# Substitutions in a minibinder against a Sel1 repeat protein

The target, a Sel1 repeat family protein from Eubacteriales: MEITLDSRFVQYLELRNRALKKREPTALYQLAQVYSHMNGKEAKRKAYELYKISAAFGYAEAQFMMGVCCENGTGIRRSEQMAIMWYLRAEISAASDIADHSEFVEKTEQERLRLYREDPYFAAEMDDAAYAQLDLQEDAAIDEIAFAAEAGDPAAQDCLGHSYALGCNGLEEDHKAAEYWHRKSAQQGWLAGMHHLAQFYKRAERYREAAEWYRKFAELRIKQRKTELGW

The starting binder, 77 residues long: MSSSRRKLTPEELETLRAFFDRYKRNGRSVSREEAERFLSFLQRNGLSFSDILDYALSEEQEDALEFLENAYEILNS

This is the structural model for those sequences.
């Protein structure tokens, strides 16, 4: 029996193929959106599983939806800790994209900060855990990073320190250079730089210095959060 | 091709709900015979798979969407 198909159903079938067979992150996210709007536990579970796959590929919008699922207990057990971690991953992934995601980053930050309002010290601990799982994209041209770092950009300084710490982006591993650039970033109050500097000292078994920078990192995060929440 | 949603008549809706009810009772599976009855229903009423897709999405009916997907897979196998 021959089936005559029209364009709307063909487009839906193409979406399913891209998502379920080709595993394209945007298609996985779009198909998850279809299921998430359905009334039923099974549809919500399907949406969660599709968001999870898309999020694992680094798709920031899917990572945001993982945060929403964790916060609401949709398709997974409710967890504010996991929601905070997913929102922070989404912010980091979007900030690493070539395209301007500033509105998305602000929205996602607002959702994360909303979860902190009940206990700012809990929020600081959750941010520390999330930053420890930070996965930096190292695709930027090293010459551009080095130029911006020399000009004082704290994000570029942290990135350059990271590149020296791991010996990537065409640089040989150099722990003295890594400490130098992470310190420059940290001294400007760049939270990721403070965290990475503390980690550098911890690996070097300079535990007093590591503790000092972990404390500074935590204190600044709490202070910034109190200011943003009107505490 | 029109992007306008085709309205389903009360009689068409009653028949569709019967398909969805049988789908649920039959362990959420679609036999070839049931898929062919569904195709005949569509053809008889001048309905398309897109019309049922539009219904499933707008009414947020998970059973309708699942039935549509499974019926298509059987007919296309």
């Amino acid at each position: 029996m021959e089936i005559t198909l029209d364009s709307r159903f063909v487009q839906y079938l193409e979406l399913r193929n891209r998502a379920l067979k080709k595993r394209e992150p945007t298609a996985l996210y779009q198909l998850a959106q279809v299921y998430s709007h359905m009334n039923g536990k099974e549809a919500k579970r399907k949406a969660y599983e599709l968001y999870k796959i898309s999020a694992a590929f680094g798709y920031a919008e899917a990572q945001f939806m993982m945060g929403v699922c964790c916060e609401n207990g949709t398709g997974i057990r409710r967890s504010e800790q996991m929601a905070i971690m997913w929102y922070l991953r989404a912010e980091i992934s979007a900030a690493s994209d070539i395209a301007d995601h500033s509105e998305f980053v602000e929205k996602t930050e607002q959702e994360r900060l909303r979860l902190y309002r009940e206990d700012p010290y809990f929020a600081a601990e959750m941010d520390d855990a999330a930053y420890a799982q930070l996965d930096l994209q190292e695709d930027a041209a090293i010459d551009e990073i080095a130029f911006a770092a020399e000009a004082g950009d704290p994000a570029a300084q942290d990135c350059l320190g990271h590149s020296y710490a791991l010996g990537c982006n065409g640089l040989e591993e150099d722990h003295k250079a890594a400490e130098y650039w992470h310190r420059k970033s940290a001294q400007q109050g760049w939270l990721a730089g403070m965290h990475h500097l503390a980690q550098f000292y911890k690996r070097a078994e300079r535990y007093r210095e590591a503790a000092e920078w972990y404390r500074k990192f935590a204190e600044l995060r709490i202070k910034q959060r109190k200011t943003e929440l009107g505490w | 091709m029109s992007s306008s949603r085709r309205k389903l008549t009360p009689e068409e809706l009653e028949t569709l709900r019967a398909f969805f009810d049988r789908y649920k009772r039959n362990g959420r599976s679609v036999s070839r015979e049931e898929a062919e009855r569904f195709l005949s229903f569509l053809q008889r009423n001048g309905l398309s798979f897109s019309d049922i897709l539009d219904y499933a999405l707008s009414e947020e009916q998970e059973d309708a969407l699942e039935f549509l997907e499974n019926a298509y897979e059987i007919l296309n196998s």

The site spans the target's N-terminal loop (M1 to D6), the helical stretch from R8 to R16, and a helix-loop-helix segment from V34 to K46. The binder meets it mainly with helices 3 and 4 and neighboring loops.

All structures and outcomes here come from computational prediction, with nothing measured. Each variant is built on and compared with the baseline, the best design up to that point.

## S50K

Does S50K make the binder bind the target better?

No, predicted binding is far worse. The serine, in helix 3, hydrogen-bonds to the target's D6 and the backbone of F9 while resting against R8. With lysine, the model cannot place the binder reliably. A long, positive side chain probably fits poorly in this snug spot beside an arginine.

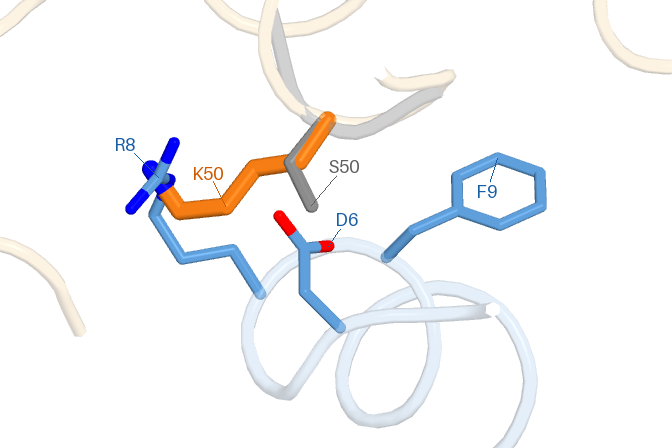
S50K near target D6, R8 and F9, with the variant laid onto the earlier design's pose (old side chain gray, new one orange, target residues blue). In every panel, a dashed line is a polar contact in that particular model; the text counts only contacts that most of the models share.

## E59W

Is E59W beneficial, detrimental or neutral?

It is predicted to be strongly detrimental. The helix 3 glutamate only grazes the target's N39, yet the tryptophan variant has no dependable docked structure. So slight a contact does not explain the loss.

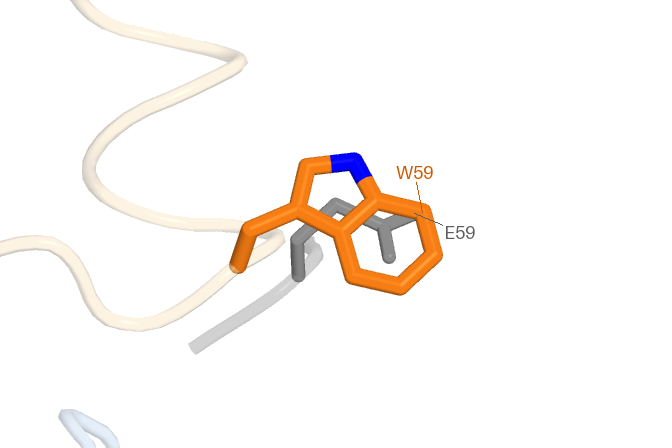
E59W, with no target residue close enough to be drawn.

## E69K

How does the E69K variant compare with the baseline in affinity?

It falls far short in the prediction. From helix 4, the glutamate hydrogen-bonds to the target's Y12 and Y35 and forms a salt bridge with R16. Lysine touches L13 and R16 but loses those polar bonds and brings positive charges together. Turning attraction into repulsion is the likely cause.

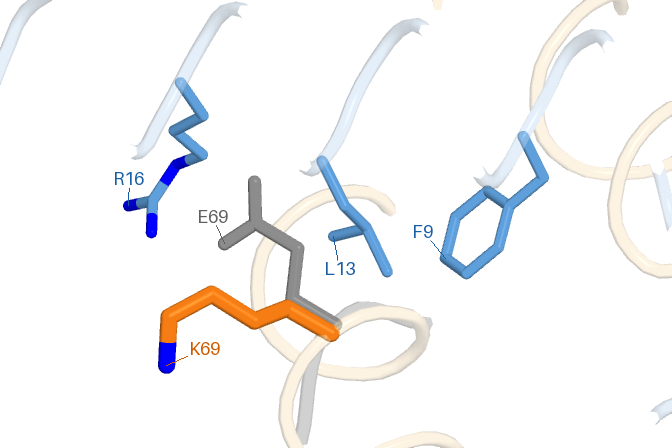
E69K near target F9, L13 and R16, with the old binder laid onto the new pose.

## E59K and E66N

True or false: the variant with E59K and E66N would outperform the baseline.

False, it is expected to underperform. K59 makes no lasting target contact. In helix 4, N66 trades a salt bridge with the target's K46 for a hydrogen bond to R16, and the binder's E69 loses its bond to Y35. The missing charge pair may matter, but either substitution could be responsible.

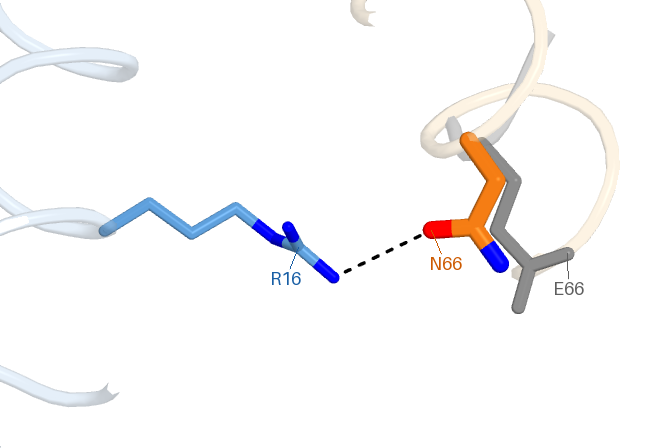
E66N near target R16, with the old binder laid onto the new pose.

## E69D

What verdict does E69D earn?

A favorable one: predicted binding goes up. Aspartate is a methylene shorter but still negative. It keeps the hydrogen bond to the target's Y12 and the salt bridge with R16, while giving up the bond to Y35. Elsewhere, the binder's E62 settles against Y35 and its D51 loses a salt bridge with R8. These mixed changes offer no clear reason for the gain. E69D joins the baseline.

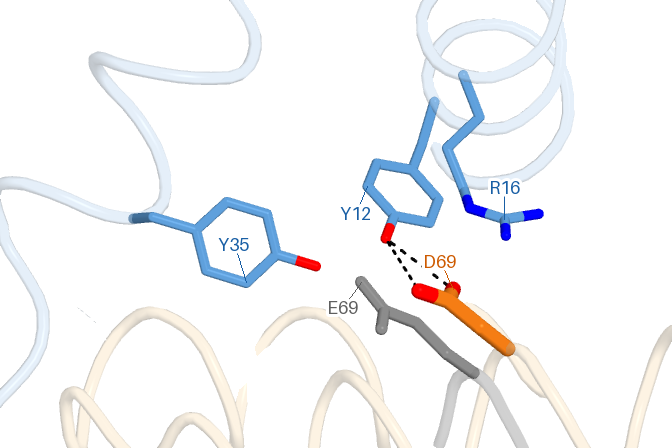
E69D near target Y12, R16 and Y35.

## E62L

Is binding lower or higher after E62L?

Higher, the model predicts. This helix 4 glutamate lies against the target's Y35, E42, A43 and K46, pairing with the lysine but sitting close to the negative E42. Leucine touches the same residues without a charge. Removing the repulsion and offering a nonpolar surface plausibly outweighs the lost salt bridge. E62L is carried forward.

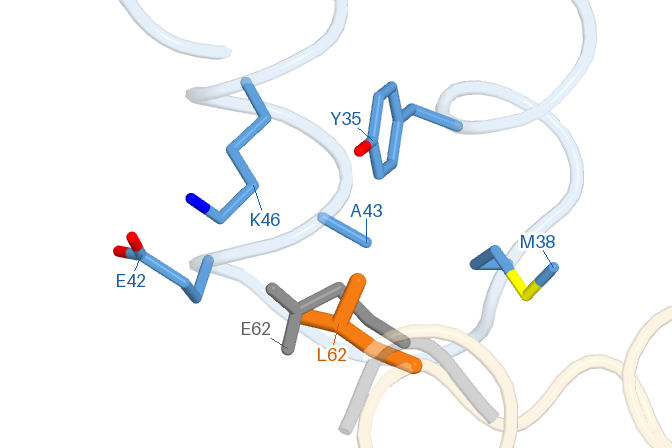
E62L near target Y35, M38, E42, A43 and K46.

## D69E

Does D69E improve binding?

No, predicted binding stays about the same. The restored glutamate contacts the target's Y12 and R16 much as aspartate does. With L62 present, either acid seems to serve, so the earlier advantage of the shorter one may depend on its surroundings. The baseline keeps D69.

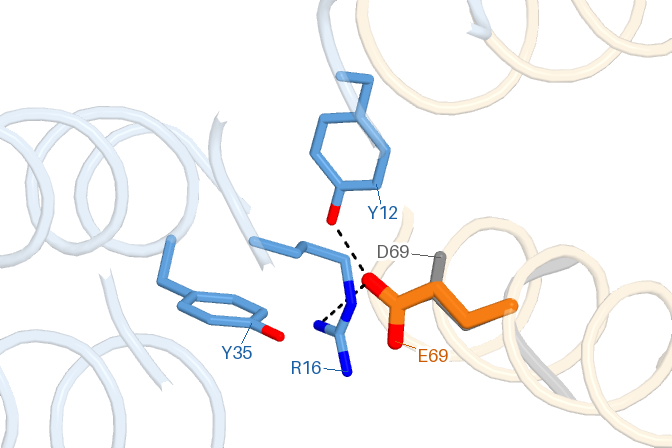
D69E near target Y12, R16 and Y35.

## S50Y and L65W

Which label fits S50Y with L65W: beneficial, detrimental or neutral?

Detrimental, by a large predicted margin. Y50 still touches the target's D6, R8 and F9 but lacks the serine's hydrogen bonds, and the binder's D54 loses its salt bridge with R8. In helix 4, L65 rests against the target's Y12 and M38; tryptophan also reaches L31, V34 and Y35 and hydrogen-bonds to Y12.

Broader contact is therefore no guarantee of improvement. Crowding at position 50 would agree with S50K, though the tryptophan may share the blame.

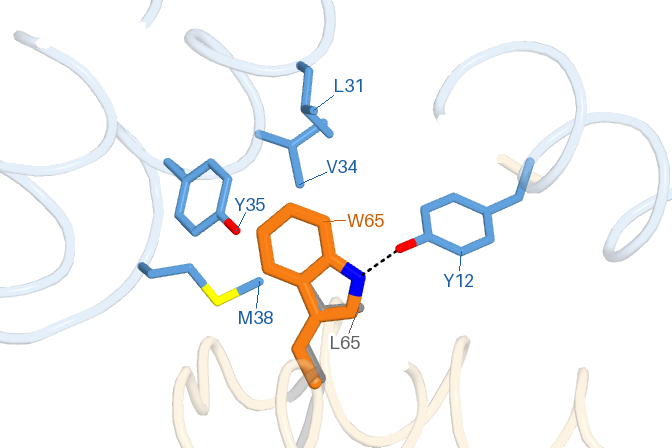
L65W near target Y12, L31, V34, Y35 and M38.

## D54E

Where does the D54E variant stand against the baseline?

It matches the baseline closely in predicted affinity. Both acids reach from helix 3 to form a salt bridge with the target's R8, whose flexible side chain can presumably accommodate either length. D54 stays.

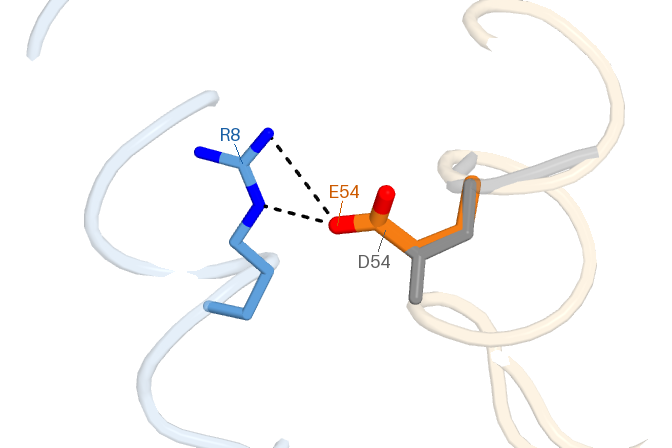
D54E near target R8.

## L53A and E66P

True or false: combining L53A and E66P would beat the baseline.

False, it is predicted to do far worse, and no trustworthy complex emerges. Alanine removes most of a helix 3 side chain that covers the target's F9 and Y12. Proline removes the acid paired with the target's K46 and, having no backbone NH, may distort helix 4. Either could account for the result.

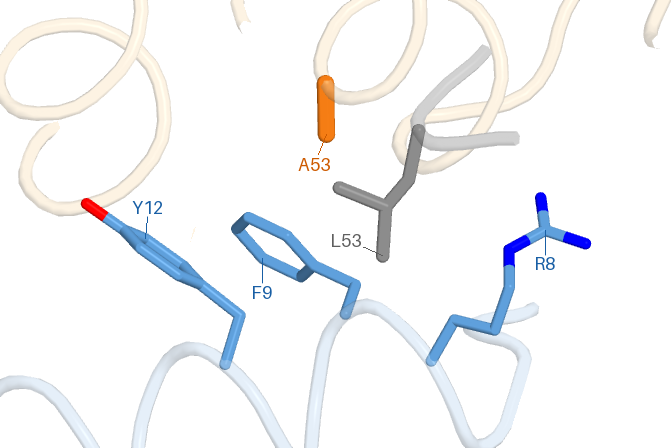
L53A near target R8, F9 and Y12.

## F49D and D69N

What is the verdict on F49D with D69N?

Unfavorable: computed binding drops sharply. F49, in helix 3, nestles against the target's I3, L5 and F9, whereas aspartate touches only F9 and brings charge into a nonpolar patch. N69 keeps the hydrogen bond to Y12 but cannot form a salt bridge with R16. The binder's E66 also loses its pairing with K46. Both substitutions look costly, but their effects cannot be separated.

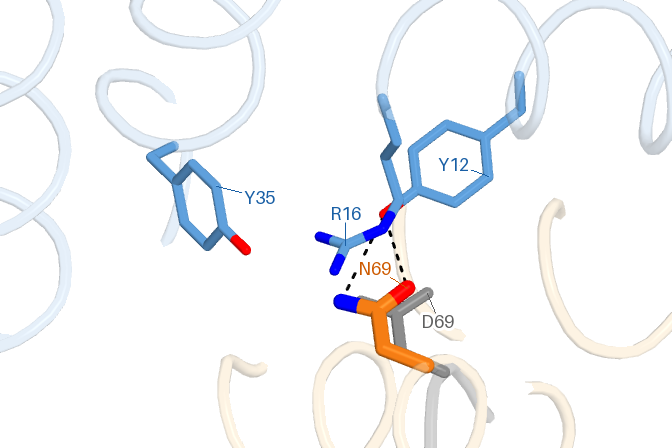
D69N near target Y12, R16 and Y35.

## S48K and E60R

Do S48K and E60R together lower or raise binding?

They are predicted to raise it. Both sit in binder loops. K48 leans against the target's D6, where serine made a hydrogen bond. R60 retains the glutamate's contacts with H37 and M38 and its backbone bond to N39. It adds hydrogen bonds to N39 and the backbone of H37, despite coming near the positive K44.

This closer grip on the target's loop may explain the gain, although neither substitution is tested alone. Both enter the baseline.

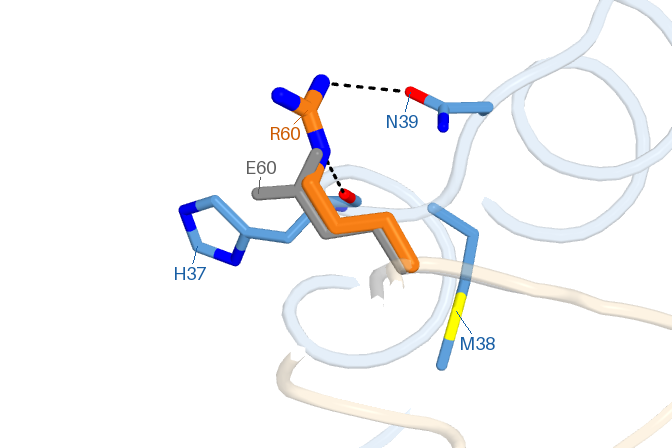
E60R near target H37, M38 and N39.

## L53Y

Does L53Y strengthen binding?

No, the variant is expected to bind worse. Tyrosine touches the target's F9 and Y12 as leucine does. However, the binder's K48 leaves D6, and its S50 loses a backbone bond to D6 and contact with R8. The larger ring may nudge this end of helix 3 out of place.

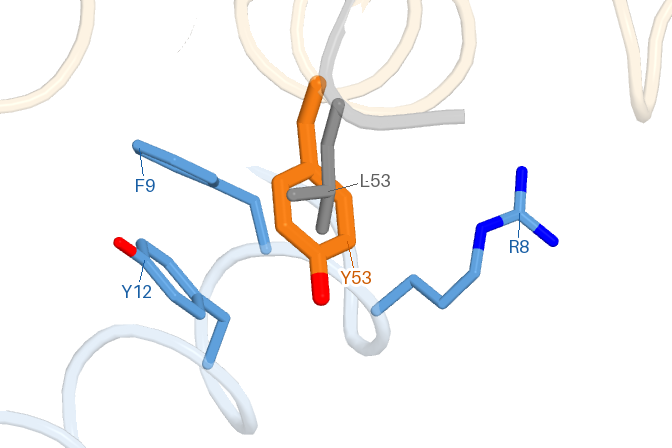
L53Y near target R8, F9 and Y12.

## R60L

Should R60L be called beneficial, detrimental or neutral?

Detrimental, according to the prediction. Leucine preserves the backbone bond to the target's N39 and touches M38 and N39, but it loses H37 and cannot make side-chain hydrogen bonds. This suggests that arginine's reach and polar tip are worth more than avoiding the target's K44.

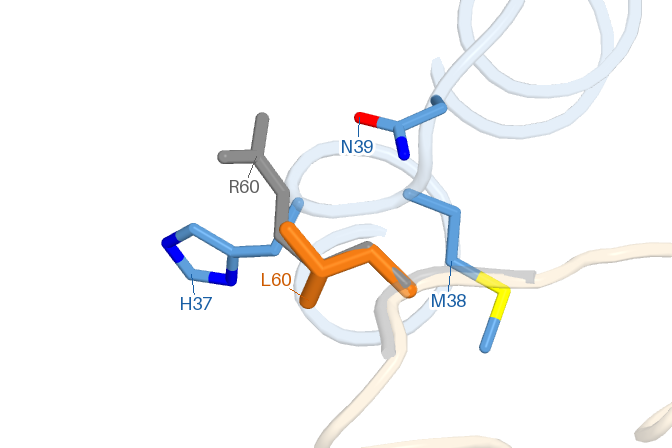
R60L near target H37, M38 and N39.

## R60N and Y72R

How does the variant with R60N and Y72R compare with the baseline?

Its predicted affinity falls well short. N60 keeps backbone bonding to the target's N39 but loses the hydrogen bond to H37. In helix 4, Y72 covers the target's L5, F9 and L13; arginine gives up L5 and puts a charge on that nonpolar surface. The binder's E73 also loses its salt bridge with R16. Both substitutions may contribute.

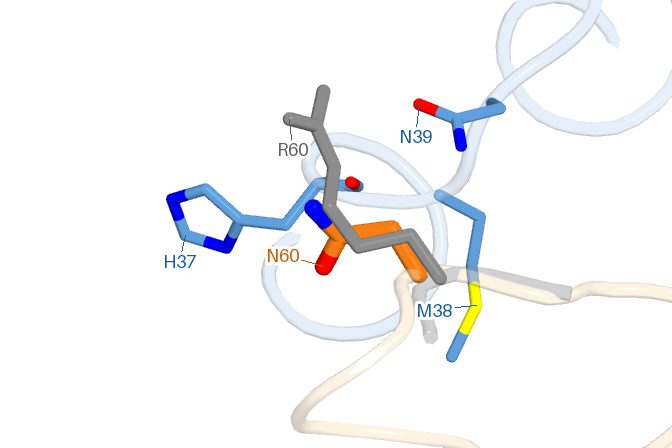
R60N near target H37, M38 and N39.

## F49W

True or false: the F49W variant would bind better than the baseline.

False, the two are predicted to roughly tie. Tryptophan covers the target's I3, L5 and F9 as phenylalanine does, and adds a backbone hydrogen bond to D6 without evident benefit. The patch seems to accept either aromatic. F49 is retained.

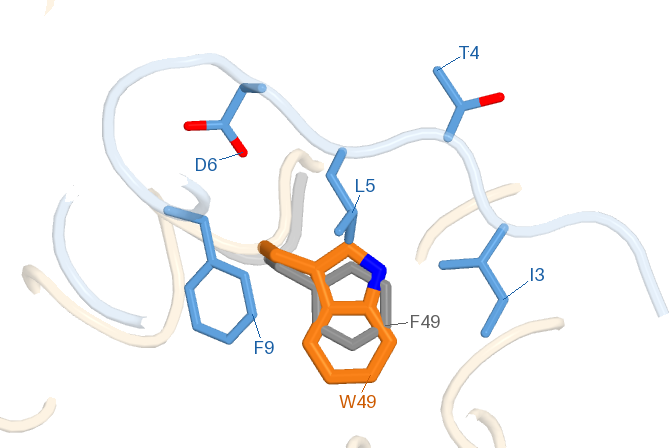
F49W near target I3, T4, L5, D6 and F9.

## The resulting design

The best design carries S48K, E60R, E62L and E69D. Its interface is modelled with confidence, and it is predicted to bind far better than the starting binder.

Its sequence: MSSSRRKLTPEELETLRAFFDRYKRNGRSVSREEAERFLSFLQRNGLKFSDILDYALSERQLDALEFLDNAYEILNS

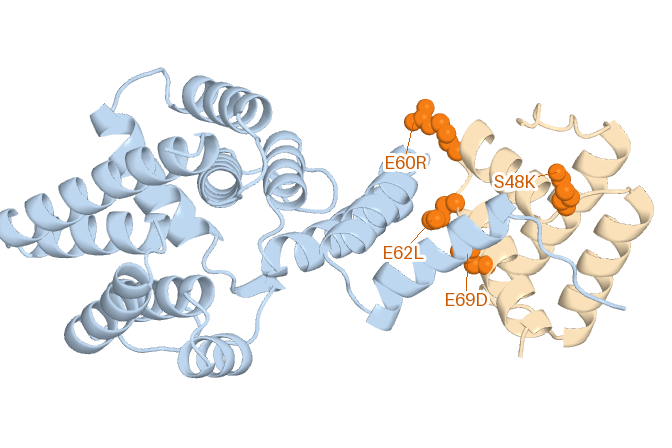
The final complex, with the target pale blue, the binder pale orange and the side chains that differ from the start as orange spheres.

## What this target wants

The predictions favor a nonpolar face against the target's I3, L5, F9, Y12 and L13, supplied by binder F49, L53, L65, L68, Y72 and L75. Position 49 accepts phenylalanine or tryptophan, while 53 prefers leucine to tyrosine. Leucine also beats glutamate at 62, beside the target's E42.

Acids meet the target's positive residues: binder 54 pairs with R8, 66 with K46, and 69 and 73 with R16. Aspartate or glutamate serves at 54 and, with L62 present, at 69. The predictions also favor a small hydrogen-bonding serine at 50, and arginine at 60 against the target's H37 to N39, a residue gained together with K48.

The clearest things to avoid are lysine at 50 or 69 and, for unexplained reasons, tryptophan at 59. Paired substitutions warn less directly against bulk at 50 or 65, charge at 49 or 72, alanine at 53 and loss of the acid at 66.